Design review of a minibinder against the Tir chaperone CesT

The binder covers a stretch of beta strands and adjoining loops on the Tir chaperone protein (CesT) from Planctomycetaceae. The strands present hydrophobic side chains among charged ones, and the loops add an isoleucine, a histidine and an aspartate. The binder is a helical miniprotein of 78 residues. Every structure and effect on binding described here is computed rather than measured.

Target sequence, which may be one domain of the protein: MIATIKTALNTQSISELVEEVSTILETGAGCWKVEYEKRVLFLIVDEIHDRVRIMTPILKEEDLDEDDLWEVMEANFDRSLDARYAIGDGVLWSLFLHPLTDLSRNLFLDGLDQVVTLANNFGGSYCSSDIIFGSD

Starting binder: QSPAENFFRIMAGELGLTDEDRQIFEERLAEYEESVEDGEPLSVEEGFRLFHAFRRSPEALEEALEELRRRREERRRQ

In silico complex, binder last:
Amino acid sequence: MIATIKTALNTQSISELVEEVSTILETGAGCWKVEYEKRVLFLIVDEIHDRVRIMTPILKEEDLDEDDLWEVMEANFDRSLDARYAIGDGVLWSLFLHPLTDLSRNLFLDGLDQVVTLANNFGGSYCSSDIIFGSD
Amino acid sequence: QSPAENFFRIMAGELGLTDEDRQIFEERLAEYEESVEDGEPLSVEEGFRLFHAFRRSPEALEEALEELRRRREERRRQ
């Protein structure tokens, strides 16, 4: 692969990608609330702390039972790929977390899709992608 | 405005914040960031830890802010 094709992402290039693939609902500097694939997502690029975060809420923690908790923990081991389930502040989330350093355009777009797919498959396959082994 | 402040502003509804609680939390984060001599903004991860404390009580938030200040001071000495 030619090195000049893999330009590192920054806030501006991520902004351009987000605007291209989603509907912007609200924004701040380096932050976006968007509709992507019929789901509300929250994105942040933090250049100072070298972090990219993509998140979408699934349901309130009070609506989870112990079986759900075991299923998401198991899915994080072998079905979530680069995304993951996580509980934070009373909510179950689908989450992608990556340094901005060495984040490629393709991995960022894959992260978007994995977050949405993982969220949509809660209570079902718990997979972040259709091509994961054992995904039925 | 720091990345943490912007991010929490747009996520307020999903975190279950009333407008009043959101304003209180945002004002306290801004006050903290203005008081920090090195000017280092809060990361989103630090913001989540502070928010988690805030949900327990205002006193827990103040304890978390003091612990953050202490840890940052120790890091600078190393």

All replacements are in the binder. Each mutant is made from the running best, initially the starting binder, and compared with it.

1. p.Phe7Met + p.Ser43Thr + p.Glu45Trp. Phe7 in helix 1 lies against target Cys31, Phe42, Ile44, Arg53 and Met55. Ser43, in a loop, touches target His49, and Glu45 in helix 3 forms a salt bridge with target Arg53. The combination is predicted to be strongly deleterious. The binder has no reliable placement, so new contacts cannot be read. Losing the aromatic ring is a plausible cause, though no replacement is isolated.

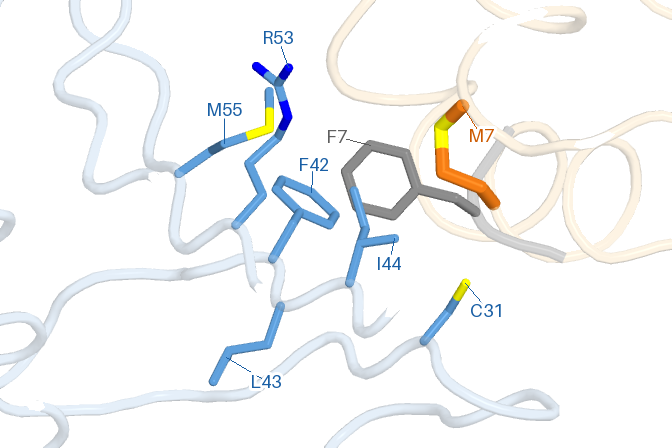
Close-up of p.Phe7Met, with the old side chain gray, the new one orange, and target Cys31, Phe42, Leu43, Ile44, Arg53 and Met55 blue. Throughout, dashed lines are the polar contacts of just the one model drawn; a bond that most other predictions lack is treated as absent in the text.

2. p.Arg9Gln + p.Val44Ala + p.Phe51Leu. Arg9 in helix 1 pairs with target Glu26. In helix 3, Val44 meets target Ile44 and Arg53, and Phe51 rests on target Asp89. This mutant is also predicted to be strongly deleterious, with no trustworthy bound arrangement. Removing a charge while shrinking two nonpolar side chains may take away too much at once.

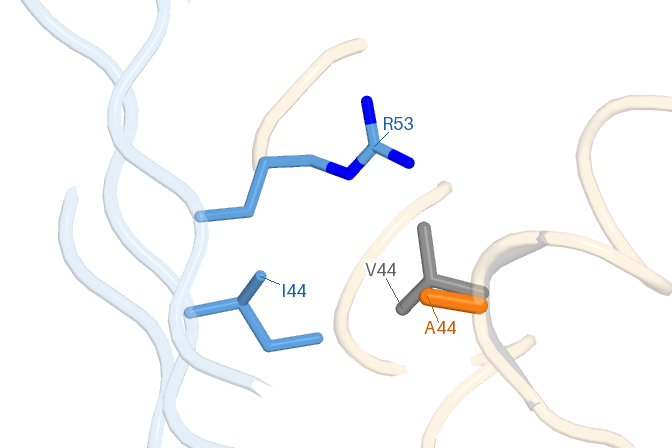
The p.Val44Ala replacement, overlaid on the earlier design's pose, with target Ile44 and Arg53.

3. p.Ile10Leu + p.Glu40Ile. Ile10 in helix 1 contacts target Glu26, Cys31, Lys33 and Phe42, while loop residue Glu40 grazes target His49. The pair is predicted to be beneficial and becomes the running best. Leu10 lies against target Glu26, Thr27, Cys31 and Trp32, and Ile40 remains peripheral. Binder Pro3, Asn6 and Met11 gain contacts with target Ile44, Gly28 and Met55 respectively, although binder His52 loses its hydrogen bond to target Asp89. Leucine branches farther from the backbone and may seat the helix better, but either replacement could contribute.

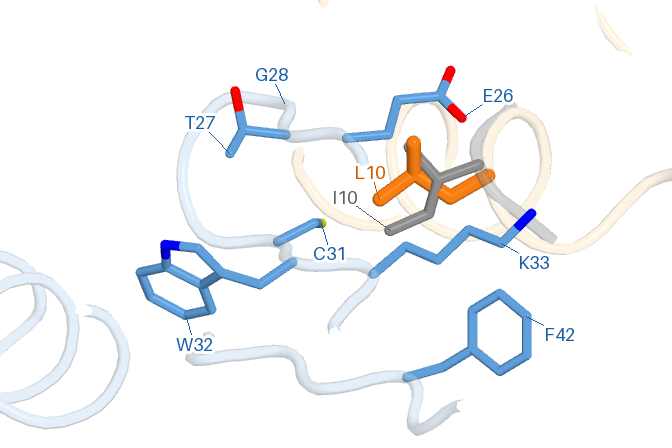
The p.Ile10Leu site with target Glu26, Thr27, Cys31, Trp32, Lys33 and Phe42.

4. p.Phe7Met + p.Ser43Ala + p.Phe51Tyr. Phe7 covers the patch around target Phe42, Ile44 and Met55, Ser43 touches target His49, and Phe51 meets target Asp89. Together the replacements are predicted to be deleterious. Ala43 and Tyr51 keep those partners, but Met7 retains only target Ile44, which binder Pro3 no longer packs against. A flexible methionine probably cannot fill the space of the broad ring.

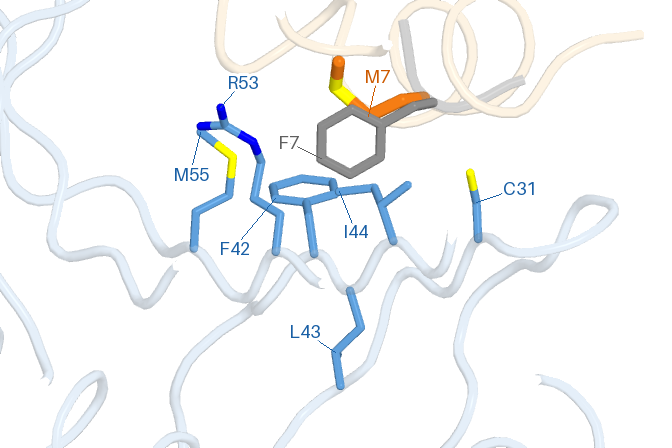
Target Cys31, Phe42, Leu43, Ile44, Arg53 and Met55 around p.Phe7Met.

5. p.Leu42Tyr + p.Arg55Phe. Loop residue Leu42 brushes target Asp46 and His49, and Arg55 in helix 3 forms a salt bridge with target Asp89. The result is predicted to be strongly deleterious. Tyr42 finds no stable partner, and Phe55 touches the aspartate without complementing its charge. Binder Leu10 and Glu14 also lose contact with target Thr27 and Pro57 respectively. The missing salt bridge is a likely contributor.

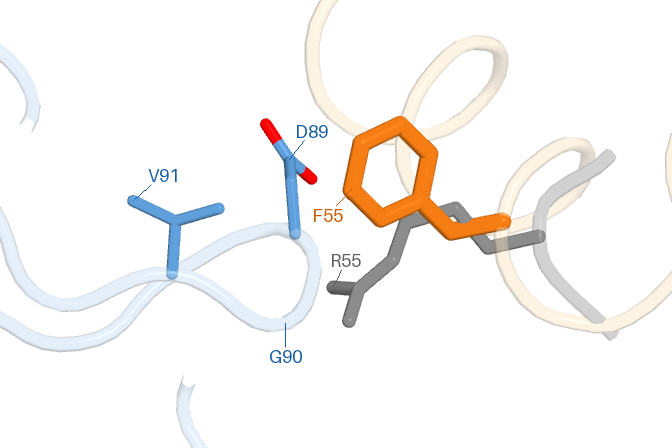
The p.Arg55Phe site with target Asp89, Gly90 and Val91, the old binder overlaid on the new pose.

6. p.Met11Ile + p.Leu42Pro + p.Phe51Leu. Met11 in helix 1 reaches target Phe42, Met55 and Trp93, Leu42 skims target Asp46 and His49, and Phe51 lies on target Asp89. Predicted to be beneficial, this set is carried forward. Ile11 keeps only target Phe42, while Pro42 and Leu51 retain their predecessors' contacts. Binder Asn6 gains a hydrogen bond to the backbone of target Ala29, and binder Leu15 settles against target Trp93. Better seating of helix 1 may explain the gain, which cannot be assigned to one replacement.

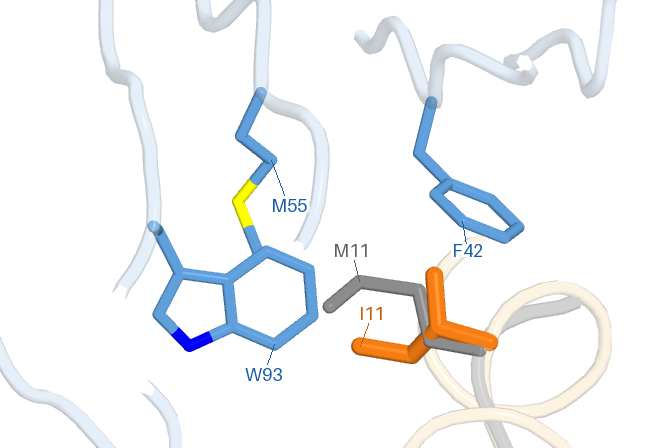
Close-up of p.Met11Ile with target Phe42, Met55 and Trp93.

7. p.Ser43Met. Ser43 sits in the binder loop against target His49. This single replacement is predicted to be strongly deleterious. No dependable complex emerges, so there are no contacts to explain it, but a long side chain may simply not fit beside the histidine.

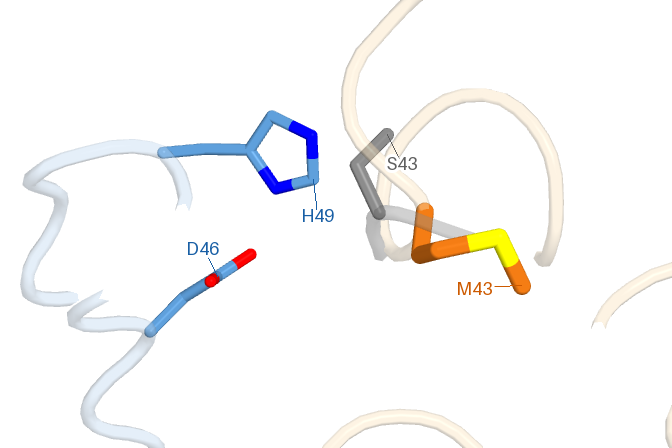
Target Asp46 and His49 beside p.Ser43Met.

8. p.Leu10Ser. Leu10 rests on target Glu26, Thr27, Cys31 and Trp32. Serine here is predicted to be deleterious. It makes only glancing contact with target Glu26, Lys33 and Phe42, which suggests that a small polar group leaves this part of the strands poorly covered.

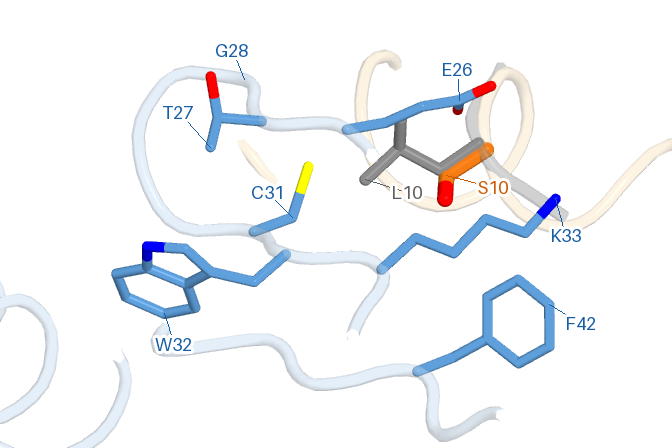
The p.Leu10Ser site with target Glu26, Thr27, Cys31, Trp32, Lys33 and Phe42.

9. p.Leu10Ile + p.Val44Ala + p.Glu45Leu. Leu10 covers the strands around target Cys31, Val44 contacts target Ile44 and Arg53, and Glu45 pairs with that arginine. The mutant is predicted to be strongly deleterious and cannot be placed with confidence. It shares p.Val44Ala with mutant 2, hinting that valine's bulk matters, although that replacement is not isolated in either.

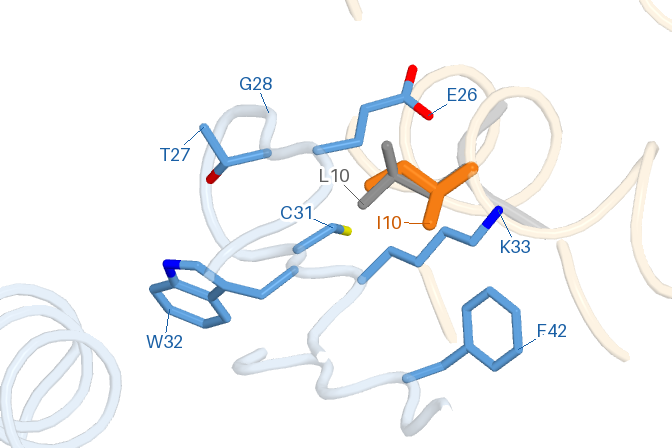
Close-up of p.Leu10Ile with target Glu26, Thr27, Cys31, Trp32, Lys33 and Phe42.

10. p.Leu15Arg + p.Pro42His. Leu15 in helix 1 touches target Asp89 and Trp93, while Pro42 lightly contacts target Asp46 and His49. These replacements are predicted to be strongly deleterious. Arg15 gains a salt bridge to the aspartate but leaves the tryptophan. Binder Pro41 loses both its packing against target Ile48 and its backbone hydrogen bond to target His49. The new charge pair apparently cannot offset these losses.

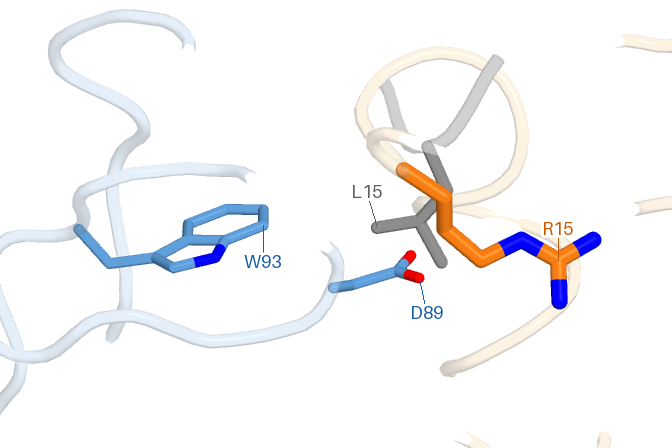
Target Asp89 and Trp93 beside p.Leu15Arg.

11. p.Phe48Leu. Phe48 in helix 3 lies against target Met55 and Asp89. The replacement is predicted to be deleterious. Leu48 loses the methionine and only grazes target Arg53 and Asp89. Hydrophobicity alone seems insufficient here, and the reach of the ring probably matters.

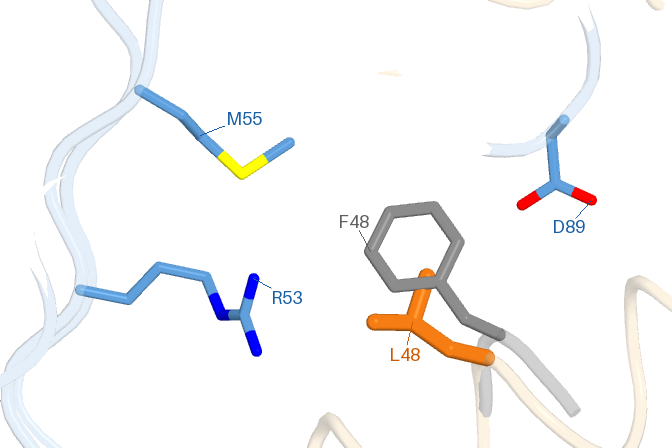
The p.Phe48Leu site with target Arg53, Met55 and Asp89.

12. p.Leu10Gln + p.Glu45Asp + p.Arg72Phe. Leu10 contacts target Glu26, Thr27, Cys31 and Trp32, Glu45 pairs with target Arg53, and Arg72 in helix 4 brushes target His49. The set is predicted to be strongly deleterious. Gln10 keeps most of leucine's partners and adds a hydrogen bond to the backbone of target Lys33. Asp45 preserves the salt bridge, and Phe72 has no consistent target contact. These contacts do not explain so large an effect.

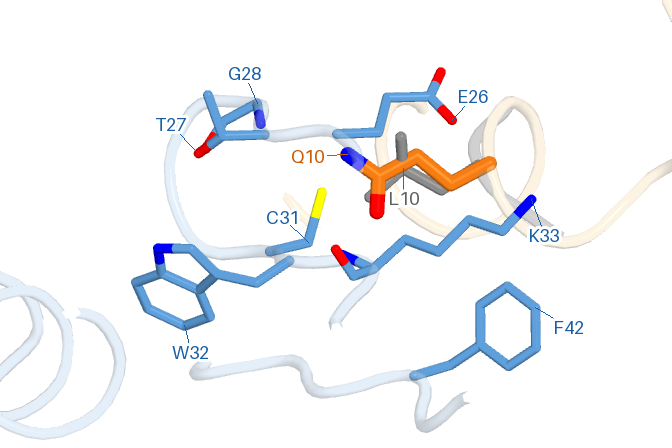
Close-up of p.Leu10Gln with target Glu26, Thr27, Cys31, Trp32 and Lys33.

13. p.Pro3Trp + p.Pro41Tyr + p.Leu51Arg. Pro3 in helix 1 meets target Ile44 and Asp46, loop residue Pro41 holds target Ile48 and His49, and Leu51 touches target Asp89. This combination is predicted to be strongly deleterious. Trp3 and Tyr41 both form hydrogen bonds with target Asp46, and Arg51 pairs with target Asp89. However, binder Phe7 loses target Leu43 and Arg53, and binder Asn6 loses its bond to target Ala29. The larger residues may shift helix 1, or removing the prolines may loosen the backbone.

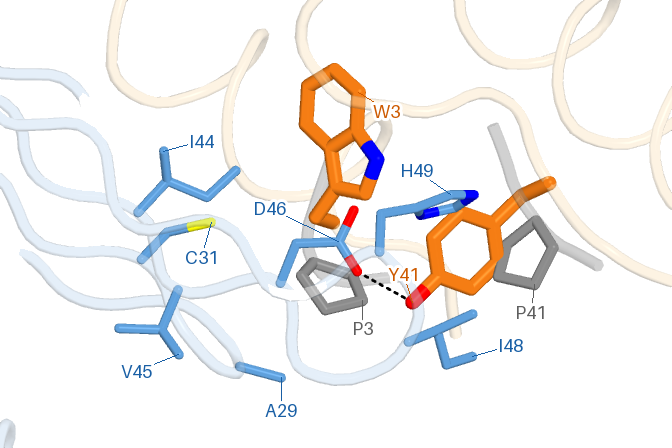
Target Ala29, Cys31, Ile44, Asp46, Ile48 and His49 around p.Pro3Trp + p.Pro41Tyr.

14. p.Pro42Leu. Pro42 makes slight contact with target Asp46 and His49. Restoring leucine is predicted to be neutral, and the running best keeps proline. Leu42 is equally peripheral, while binder Arg9 gains a salt bridge with target Glu26. This suggests that proline was not the main source of the gain in mutant 6.

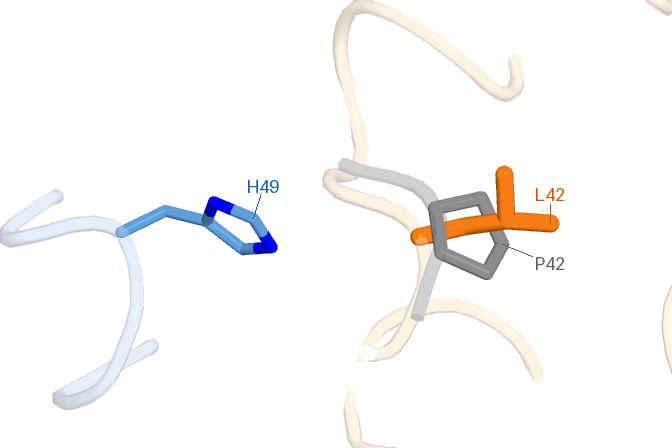
The p.Pro42Leu site with target His49.

15. p.Leu15Tyr + p.Pro42His. Leu15 lies against target Asp89 and Trp93, and Pro42 skims target Asp46 and His49. The pair is predicted to be deleterious. Tyr15 leaves the tryptophan and only brushes target Asp89 and Val91, though binder Gly16 gains a hydrogen bond between its backbone and that aspartate's. Binder Pro41 again loses target Ile48 and His49, as in mutant 10, which points to the shared histidine as disturbing the loop.

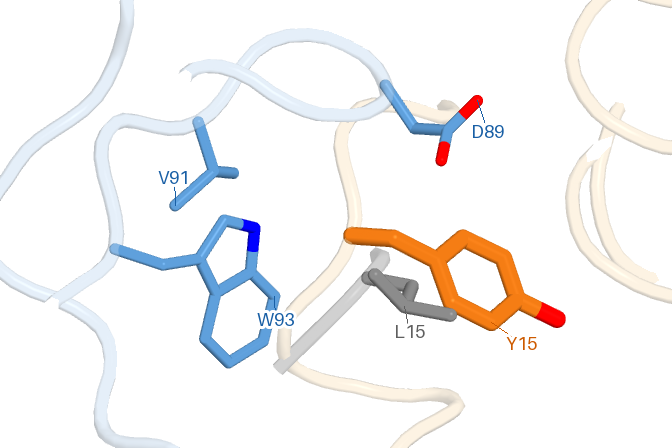
Close-up of p.Leu15Tyr with target Asp89, Val91 and Trp93.

16. p.Glu45Arg. Glu45 forms a salt bridge from helix 3 to target Arg53. Reversing its charge is predicted to be beneficial, and this mutant becomes the running best. Arg45 has only marginal contact with the target arginine, so the contacts do not account for the gain. The salt bridge may have contributed little, as is common for charge pairs exposed to water.

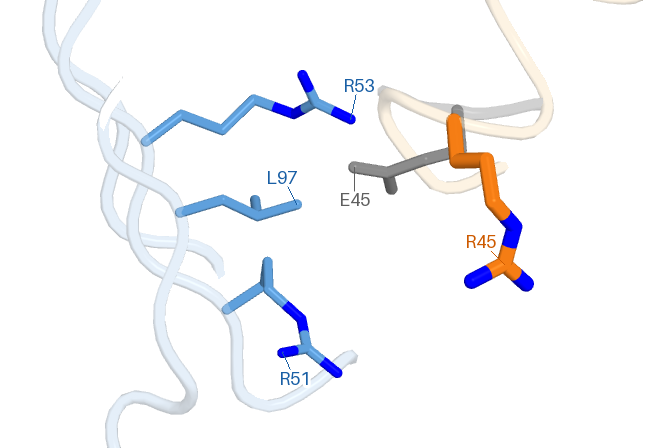
Target Arg51, Arg53 and Leu97 around p.Glu45Arg.

17. p.Pro42Ser. Pro42 now just grazes target His49. The replacement is predicted to be strongly deleterious. Ser42 stays at the margin, but binder Pro41 loses its hold on target Ile48 and His49, and binder Pro3 loses target Asp46. Position 42 probably acts through loop shape. Since leucine is tolerated, proline's rigidity cannot be the whole explanation.

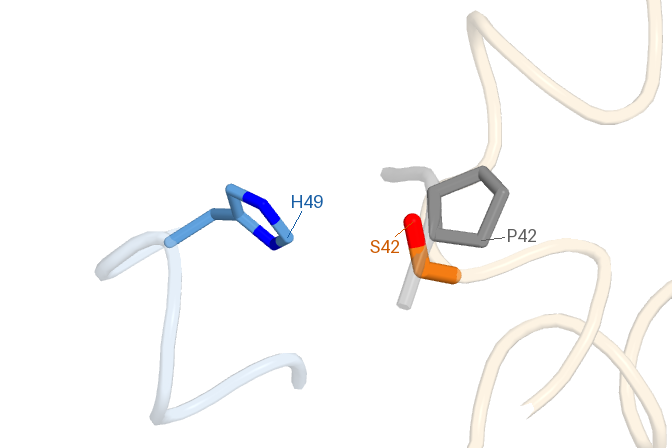
Close-up of p.Pro42Ser with target His49.

18. p.Asn6Glu + p.Leu10Phe + p.Glu14Ser. Along helix 1, Asn6 touches target Gly28 and bonds to the backbone of target Ala29, Leu10 covers target Glu26, Cys31 and Trp32, and Glu14 meets target Phe42 and Pro57. The mutant is predicted to be strongly deleterious, and its position on the target is uncertain. Crowding by Phe10 or lost contacts on either side could be responsible.

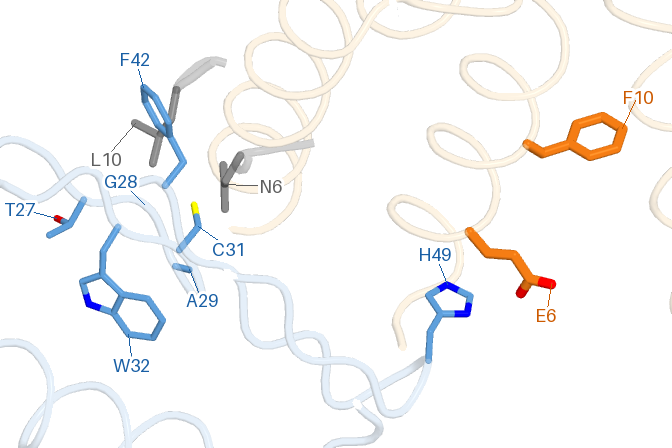
The p.Leu10Phe + p.Asn6Glu replacements, overlaid on the earlier design's pose, with target Thr27, Gly28, Ala29, Cys31, Trp32 and Phe42.

The overall best is mutant 16, which is predicted to be a large improvement on the start. It carries p.Ile10Leu + p.Met11Ile + p.Glu40Ile + p.Leu42Pro + p.Glu45Arg + p.Phe51Leu, and its interface is modelled with confidence.

Final binder: QSPAENFFRLIAGELGLTDEDRQIFEERLAEYEESVEDGIPPSVREGFRLLHAFRRSPEALEEALEELRRRREERRRQ

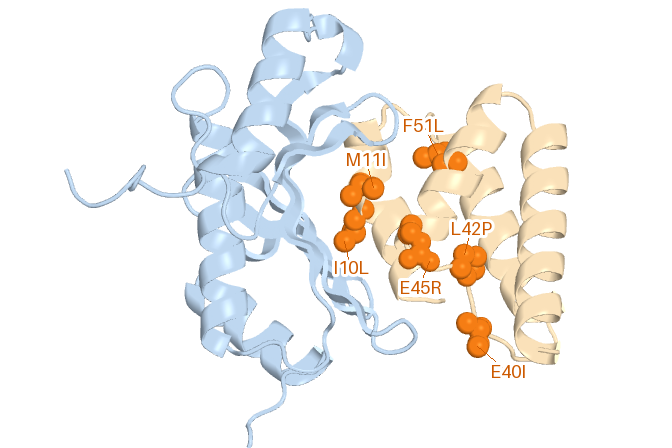
The final complex, with the target pale blue, the binder pale orange and side chains that differ from the start as orange spheres.

On this target, the predictions favor closely fitted nonpolar side chains across the strands. In binder helix 1, that means an aromatic Phe7 over target Phe42, Ile44 and Met55, Leu10 against target Cys31 and Trp32, Ile11 on target Phe42, and Leu15 on target Trp93. Binder Asn6 adds a hydrogen bond to the target backbone. In helix 3, they favor the ring of Phe48 on target Met55 and, on evidence from combined replacements only, Val44 against target Ile44 and a positive Arg55 beside target Asp89. Arginine is preferred to glutamate at binder position 45.

In the binder loop, the predictions favor a small residue at 43 and proline or leucine at 42, keeping Pro41 against target Ile48 and His49. They argue against serine or histidine at 42, methionine at 43, and shrinking Leu10 or Phe48. They also give little support to trading established packing for extra hydrogen bonds or salt bridges.